Side-chain choices for an antibody against a DUF370 protein

How does an antibody grip a surface where oily groups sit beside charged ones? This site, on a DUF370 domain-containing protein from Bacillota, mixes aromatic rings, arginines and exposed backbone, mostly along strands and loops. A binder has to cover the nonpolar parts while giving partners to the polar groups it takes out of water.

Target sequence: MFLSIGNDMAVRDRSIIGIFDLDNTSTSKRTREFLNRAEREGEVIPCDDLPKSFILTAEYGFSRVHLTALNAATLEKRLK

Starting antibody Fv: VH: QITLKESGPTLVKPTQTLTLTCTFSGFSVNTPGTLASWIRQPPGKALEWLASIFSEDLKYYNPSLKSRLTVTKDTSKNQVVLTMTNMDPVDTATYYCARTGNDGSFYWGQGTLVTVSS VL: DIQMTQSPSSLSTSVGDRVTITCRASQDINDYLAWYQQKPGKAPKLLIYDATSLASGVASRFSGSGSGTDFTFTISSLQPEDVATYFCQQYYLVPWTFGQGTKLEIK

Binder residues are marked HC (heavy chain) or LC (light chain), and numbering is sequential along each chain. All structures and binding changes here are computed, not measured in the lab. Each mutant is made from, and compared with, the parent sequence, meaning the best design so far.

1. Does HC Phe54Ala improve binding over the parent sequence? Prediction: no, binding declines sharply. In CDR-H2, HC Phe54 lies against target Phe62 and Arg64, and with alanine no reliable binding arrangement emerges. A methyl group probably cannot replace the broad aromatic face.

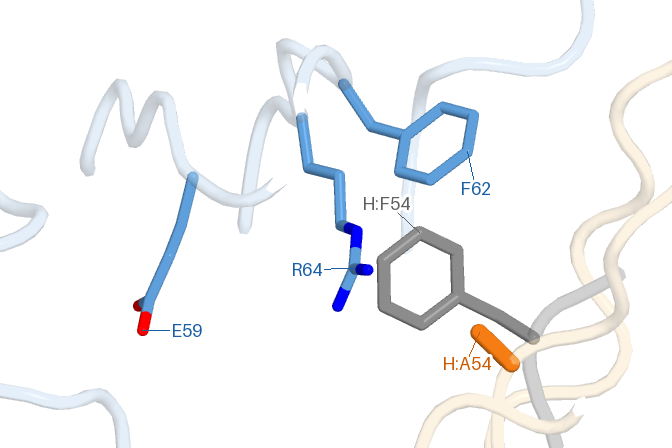
HC Phe54Ala, with the old side chain gray, the new one orange, and target Glu59, Phe62 and Arg64 blue. In every panel, a dashed line is a polar contact in that particular model; only those that persist from model to model count as bonds in the text.

2. Is LC Val94Ala neutral for binding? Prediction: no, it is beneficial. Both residues touch target Phe62 from CDR-L3, but alanine adds a backbone-to-backbone hydrogen bond with target Gly61, perhaps because its smaller size lets the loops approach. Elsewhere, LC Tyr32 gains a hydrogen bond to target Arg14, and HC Leu58 loses contact with target Gly42. The substitution is carried forward.

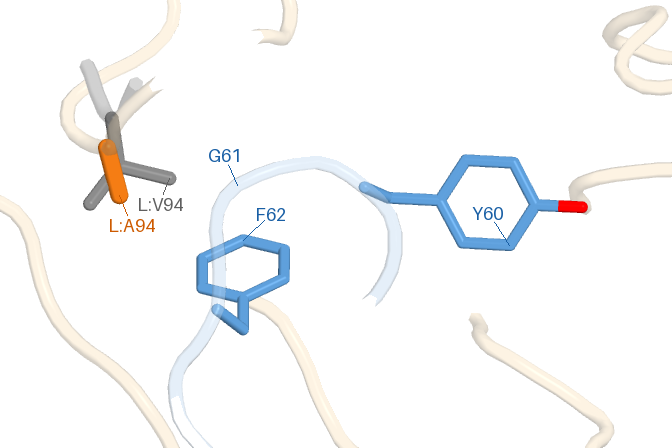
LC Val94Ala beside target Tyr60, Gly61 and Phe62.

3. Would HC Phe54Ile bind less well than the parent sequence? Prediction: yes, far less well. The ring that meets target Phe62 and Arg64 is gone, and the mutant cannot be placed with confidence. Isoleucine is hydrophobic but branched, so oiliness alone seems insufficient. Phenylalanine stays.

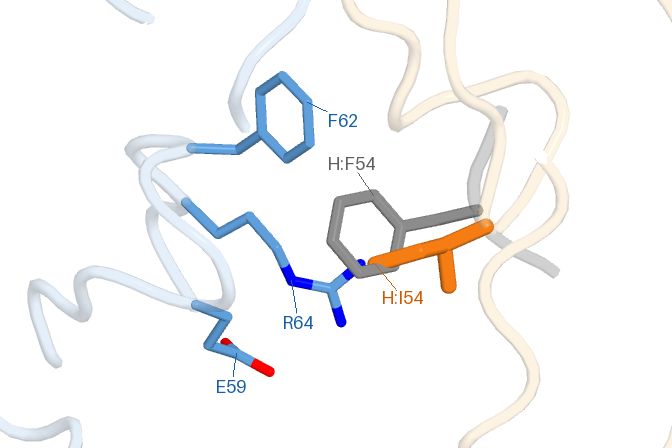
HC Phe54Ile overlaid on the parent's pose, with target Glu59, Phe62 and Arg64.

4. Is LC Trp96Met bad news for binding? Prediction: yes, very bad news. This CDR-L3 tryptophan hydrogen-bonds to the backbone of target Tyr60 and rests against target Phe62. Methionine has neither the ring nor its NH donor, which may explain why no dependable complex is found.

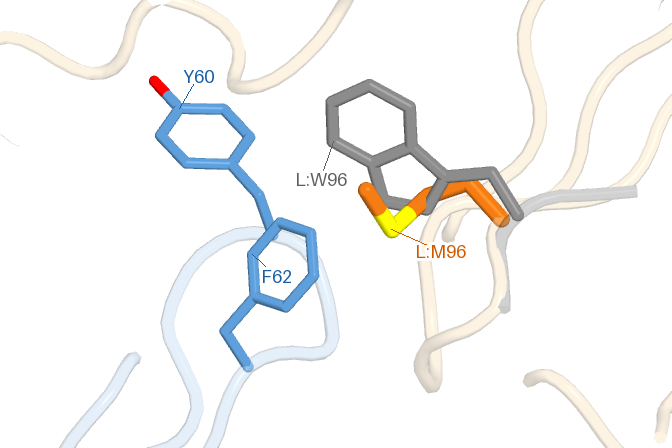
LC Trp96Met overlaid on the parent's pose, with target Tyr60 and Phe62.

5. Does HC Glu56Ala improve binding? Prediction: no, binding falls steeply. From CDR-H2, the glutamate forms a salt bridge with target Arg64 and touches target Met9 and Ile45. The alanine mutant has no convincing bound position, plausibly because it gives up both reach and charge.

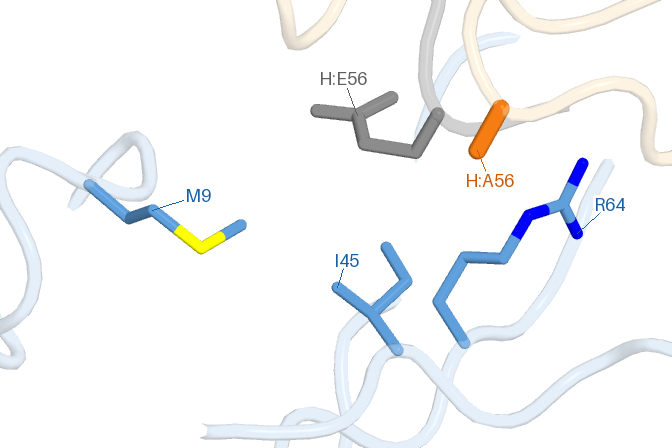
HC Glu56Ala near target Met9, Ile45 and Arg64.

6. Is LC Leu93His a neutral substitution? Prediction: yes, neutral. Either side chain in this CDR-L3 position only grazes target Gly61, so its chemistry probably matters little. The parent sequence keeps leucine.

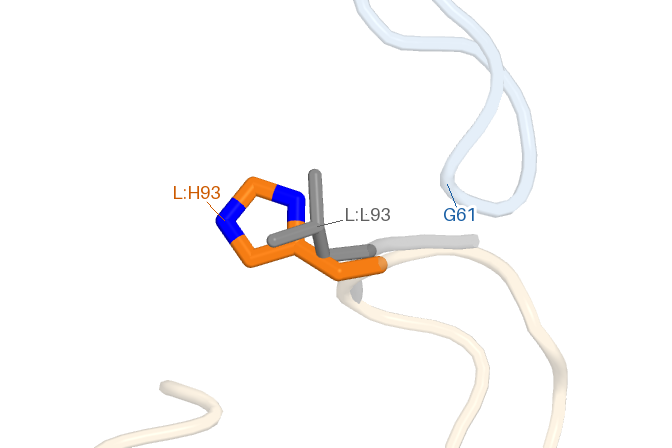
LC Leu93His next to target Gly61.

7. Would HC Leu35Asp bind less well? Prediction: yes, much less well. In CDR-H1, leucine nestles against target Tyr60 and Phe62, whereas aspartate forms a salt bridge with target Arg64. HC Glu56 loses its own bridge to that arginine, and HC Tyr60 shifts its hydrogen bond from the target Ser63 backbone to the same arginine. New contacts from HC Pro32 to target Asp8 and Met9 apparently cannot repay the cost of putting charge beside the aromatic rings.

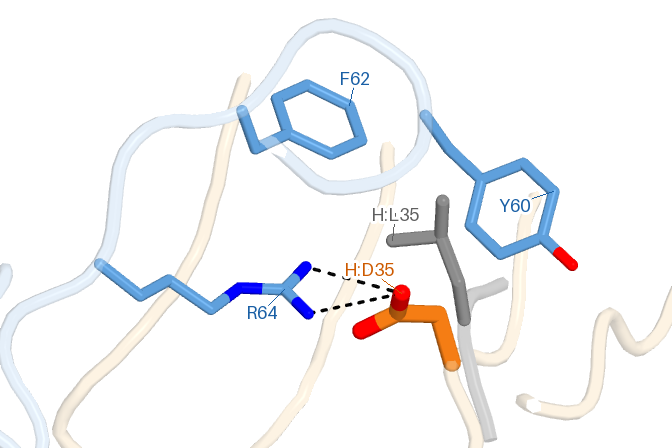
HC Leu35Asp with target Tyr60, Phe62 and Arg64.

8. Is LC Trp96Asp bad news for binding? Prediction: yes, and by a wide margin. No trustworthy arrangement replaces the one in which tryptophan meets target Tyr60 and Phe62. A small carboxylate seems ill suited to covering a ring, and it cannot donate a hydrogen bond.

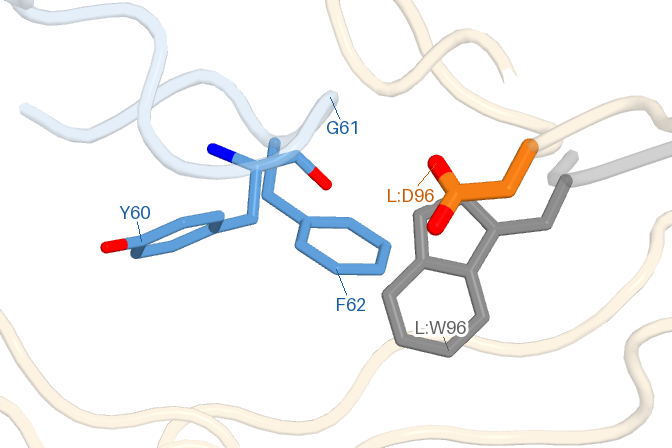
LC Trp96Asp beside target Tyr60, Gly61 and Phe62.

9. Does HC Asn102Thr improve binding? Prediction: no, binding is on a par. In CDR-H3, asparagine only brushes target Arg12, while threonine hydrogen-bonds to it through its own backbone. That added bond brings no evident benefit, and asparagine stays.

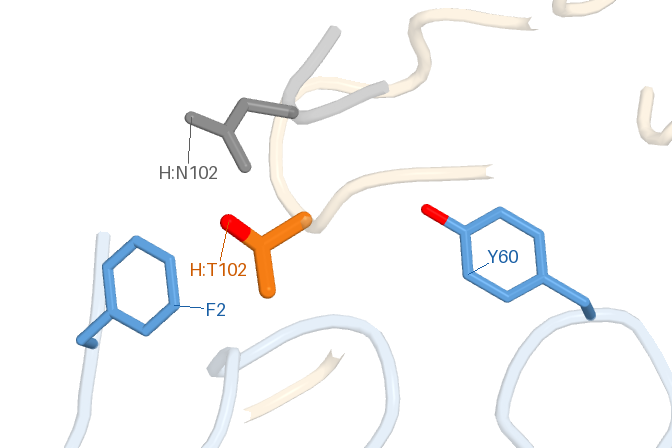
HC Asn102Thr near target Phe2 and Tyr60.

10. Is HC Gly104Asp neutral for binding? Prediction: no, it is beneficial. This CDR-H3 glycine hardly reaches target Tyr60. Aspartate makes a salt bridge with target Arg12, and HC Phe106 now leans on target Tyr60. The gain may come from having a side chain that fills the gap or steadies the loop, and need not depend on charge. This mutant becomes the parent sequence.

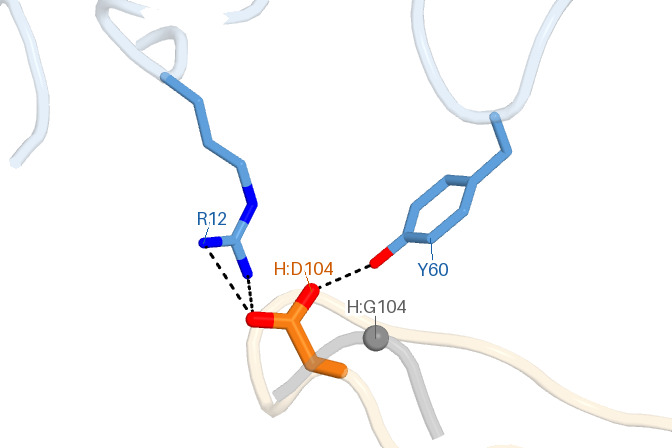
HC Gly104Asp with target Arg12 and Tyr60.

11. Would LC Trp96Tyr bind less well than the parent sequence? Prediction: yes, far less well. Although tyrosine is aromatic and can donate a hydrogen bond, the mutant's placement is uncertain. Reaching both the target Tyr60 backbone and target Phe62 probably takes tryptophan's particular shape.

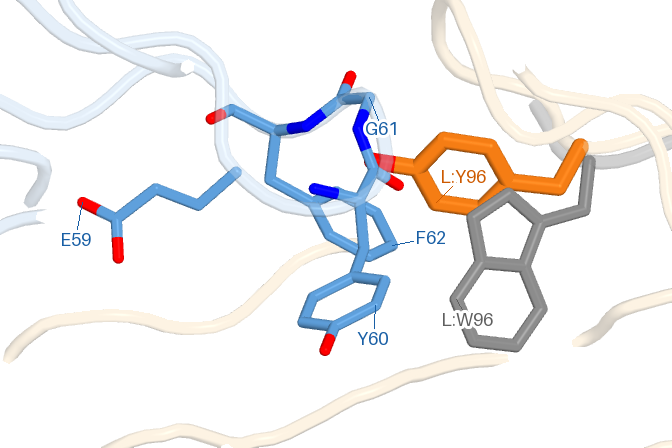
LC Trp96Tyr overlaid on the parent's pose, with target Glu59, Tyr60, Gly61 and Phe62.

12. Is HC Asp104Lys bad news for binding? Prediction: no, neither good nor bad. The salt bridge to target Arg12 gives way to a lysine lying along that arginine, like charges close together, and LC Asp50 loses its bridge to target Arg14. These contacts do not explain the tolerance, though it suggests that occupying the position matters more than charge. Aspartate is retained.

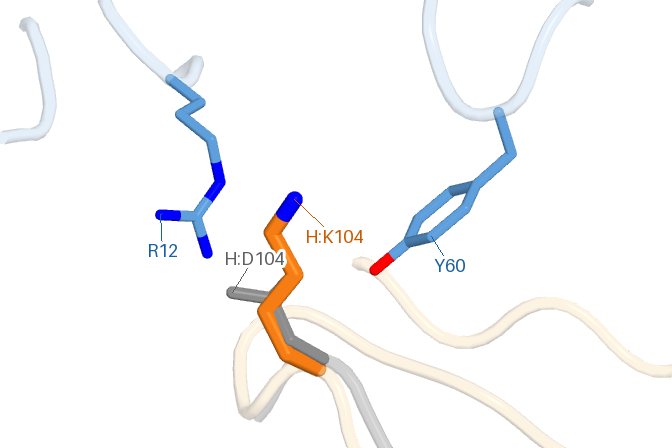
HC Asp104Lys near target Arg12 and Tyr60.

13. Does HC Leu58Gln improve binding? Prediction: yes, binding improves. In CDR-H2, leucine touches target Glu43, Ile45 and Arg64. Glutamine keeps those contacts, adds target Gly42, and hydrogen-bonds to target Arg64 and the target Val44 backbone. HC Phe54 also picks up target Glu59. An amide likely suits this partly polar patch better than a hydrocarbon tip. The substitution is carried forward.

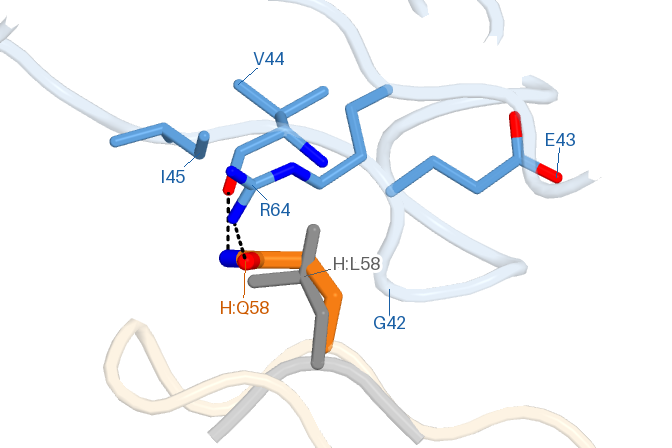
HC Leu58Gln with target Gly42, Glu43, Val44, Ile45 and Arg64.

14. Is LC Asp50Ser a neutral substitution? Prediction: yes, neutral. The CDR-L2 aspartate forms a salt bridge with target Arg14, while serine makes no lasting contact. The bridge may be dispensable because LC Asp31 and LC Tyr32 also engage that arginine. The parent sequence stands.

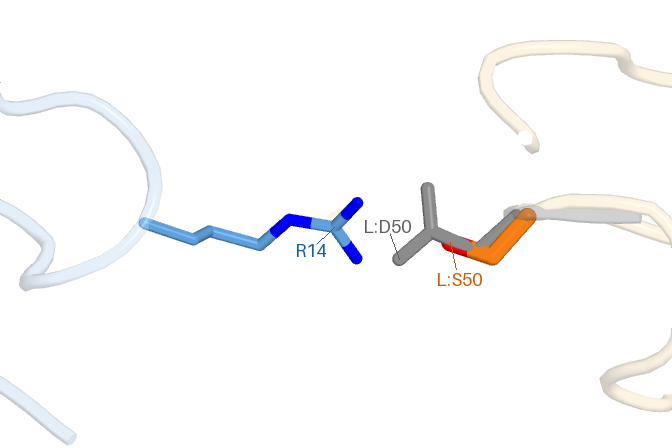
LC Asp50Ser beside target Arg14.

15. Would HC Glu56Asp bind less well? Prediction: yes, much less well. Aspartate keeps the salt bridge to target Arg64 and the contact with target Ile45, but misses target Met9. Nearby, HC Gln58 stops lying against target Arg64 and trades its bond to the target Val44 backbone for bonds to those of target Gly42 and Glu43. The shorter side chain may distort this network, although the contacts only partly explain so large a drop.

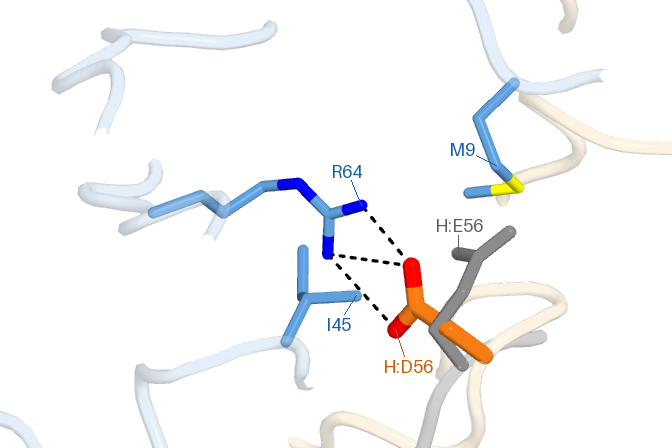
HC Glu56Asp near target Met9, Ile45 and Arg64.

16. Is HC Phe54Trp bad news for binding? Prediction: no, neither good nor bad. Like phenylalanine, tryptophan covers target Glu59 and Arg64, though it loses target Phe62. Set beside alanine and isoleucine, this suggests that a flat aromatic face is what counts. Phenylalanine is kept.

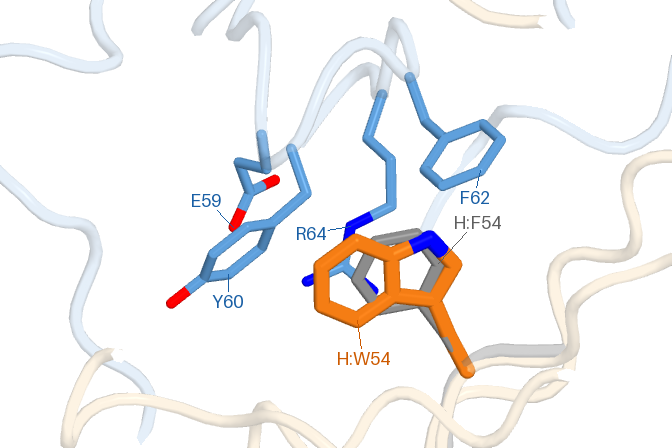
HC Phe54Trp with target Glu59, Tyr60, Phe62 and Arg64.

The best design combines HC Leu58Gln/Gly104Asp with LC Val94Ala. It is predicted to bind far better than the start, and its interface is modelled with confidence.

Final sequence: VH: QITLKESGPTLVKPTQTLTLTCTFSGFSVNTPGTLASWIRQPPGKALEWLASIFSEDQKYYNPSLKSRLTVTKDTSKNQVVLTMTNMDPVDTATYYCARTGNDDSFYWGQGTLVTVSS VL: DIQMTQSPSSLSTSVGDRVTITCRASQDINDYLAWYQQKPGKAPKLLIYDATSLASGVASRFSGSGSGTDFTFTISSLQPEDVATYFCQQYYLAPWTFGQGTKLEIK

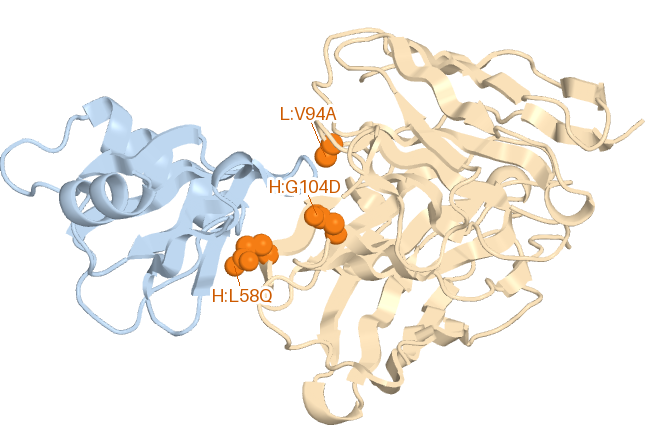
The whole final complex, with the target pale blue, the binder pale orange, and side chains that differ from the start as orange spheres.

What does this target want from a binder? The predictions favor surrounding target Tyr60 and Phe62 with tryptophan at LC 96, a nonpolar residue such as leucine at HC 35, and an aromatic ring at HC 54. A small alanine at LC 94 suits the close approach to target Gly61. Around target Arg64, they favor the full reach of glutamate at HC 56 and the amide of glutamine at HC 58. Near target Arg12, aspartate at HC 104 is preferred to glycine, with lysine doing about as well. LC 50, LC 93 and HC 102 each tolerate the one alternative tried.

The predictions argue against removing the ring at HC 54, shortening HC Glu56, placing an acid at HC 35, or replacing LC Trp96, even with tyrosine.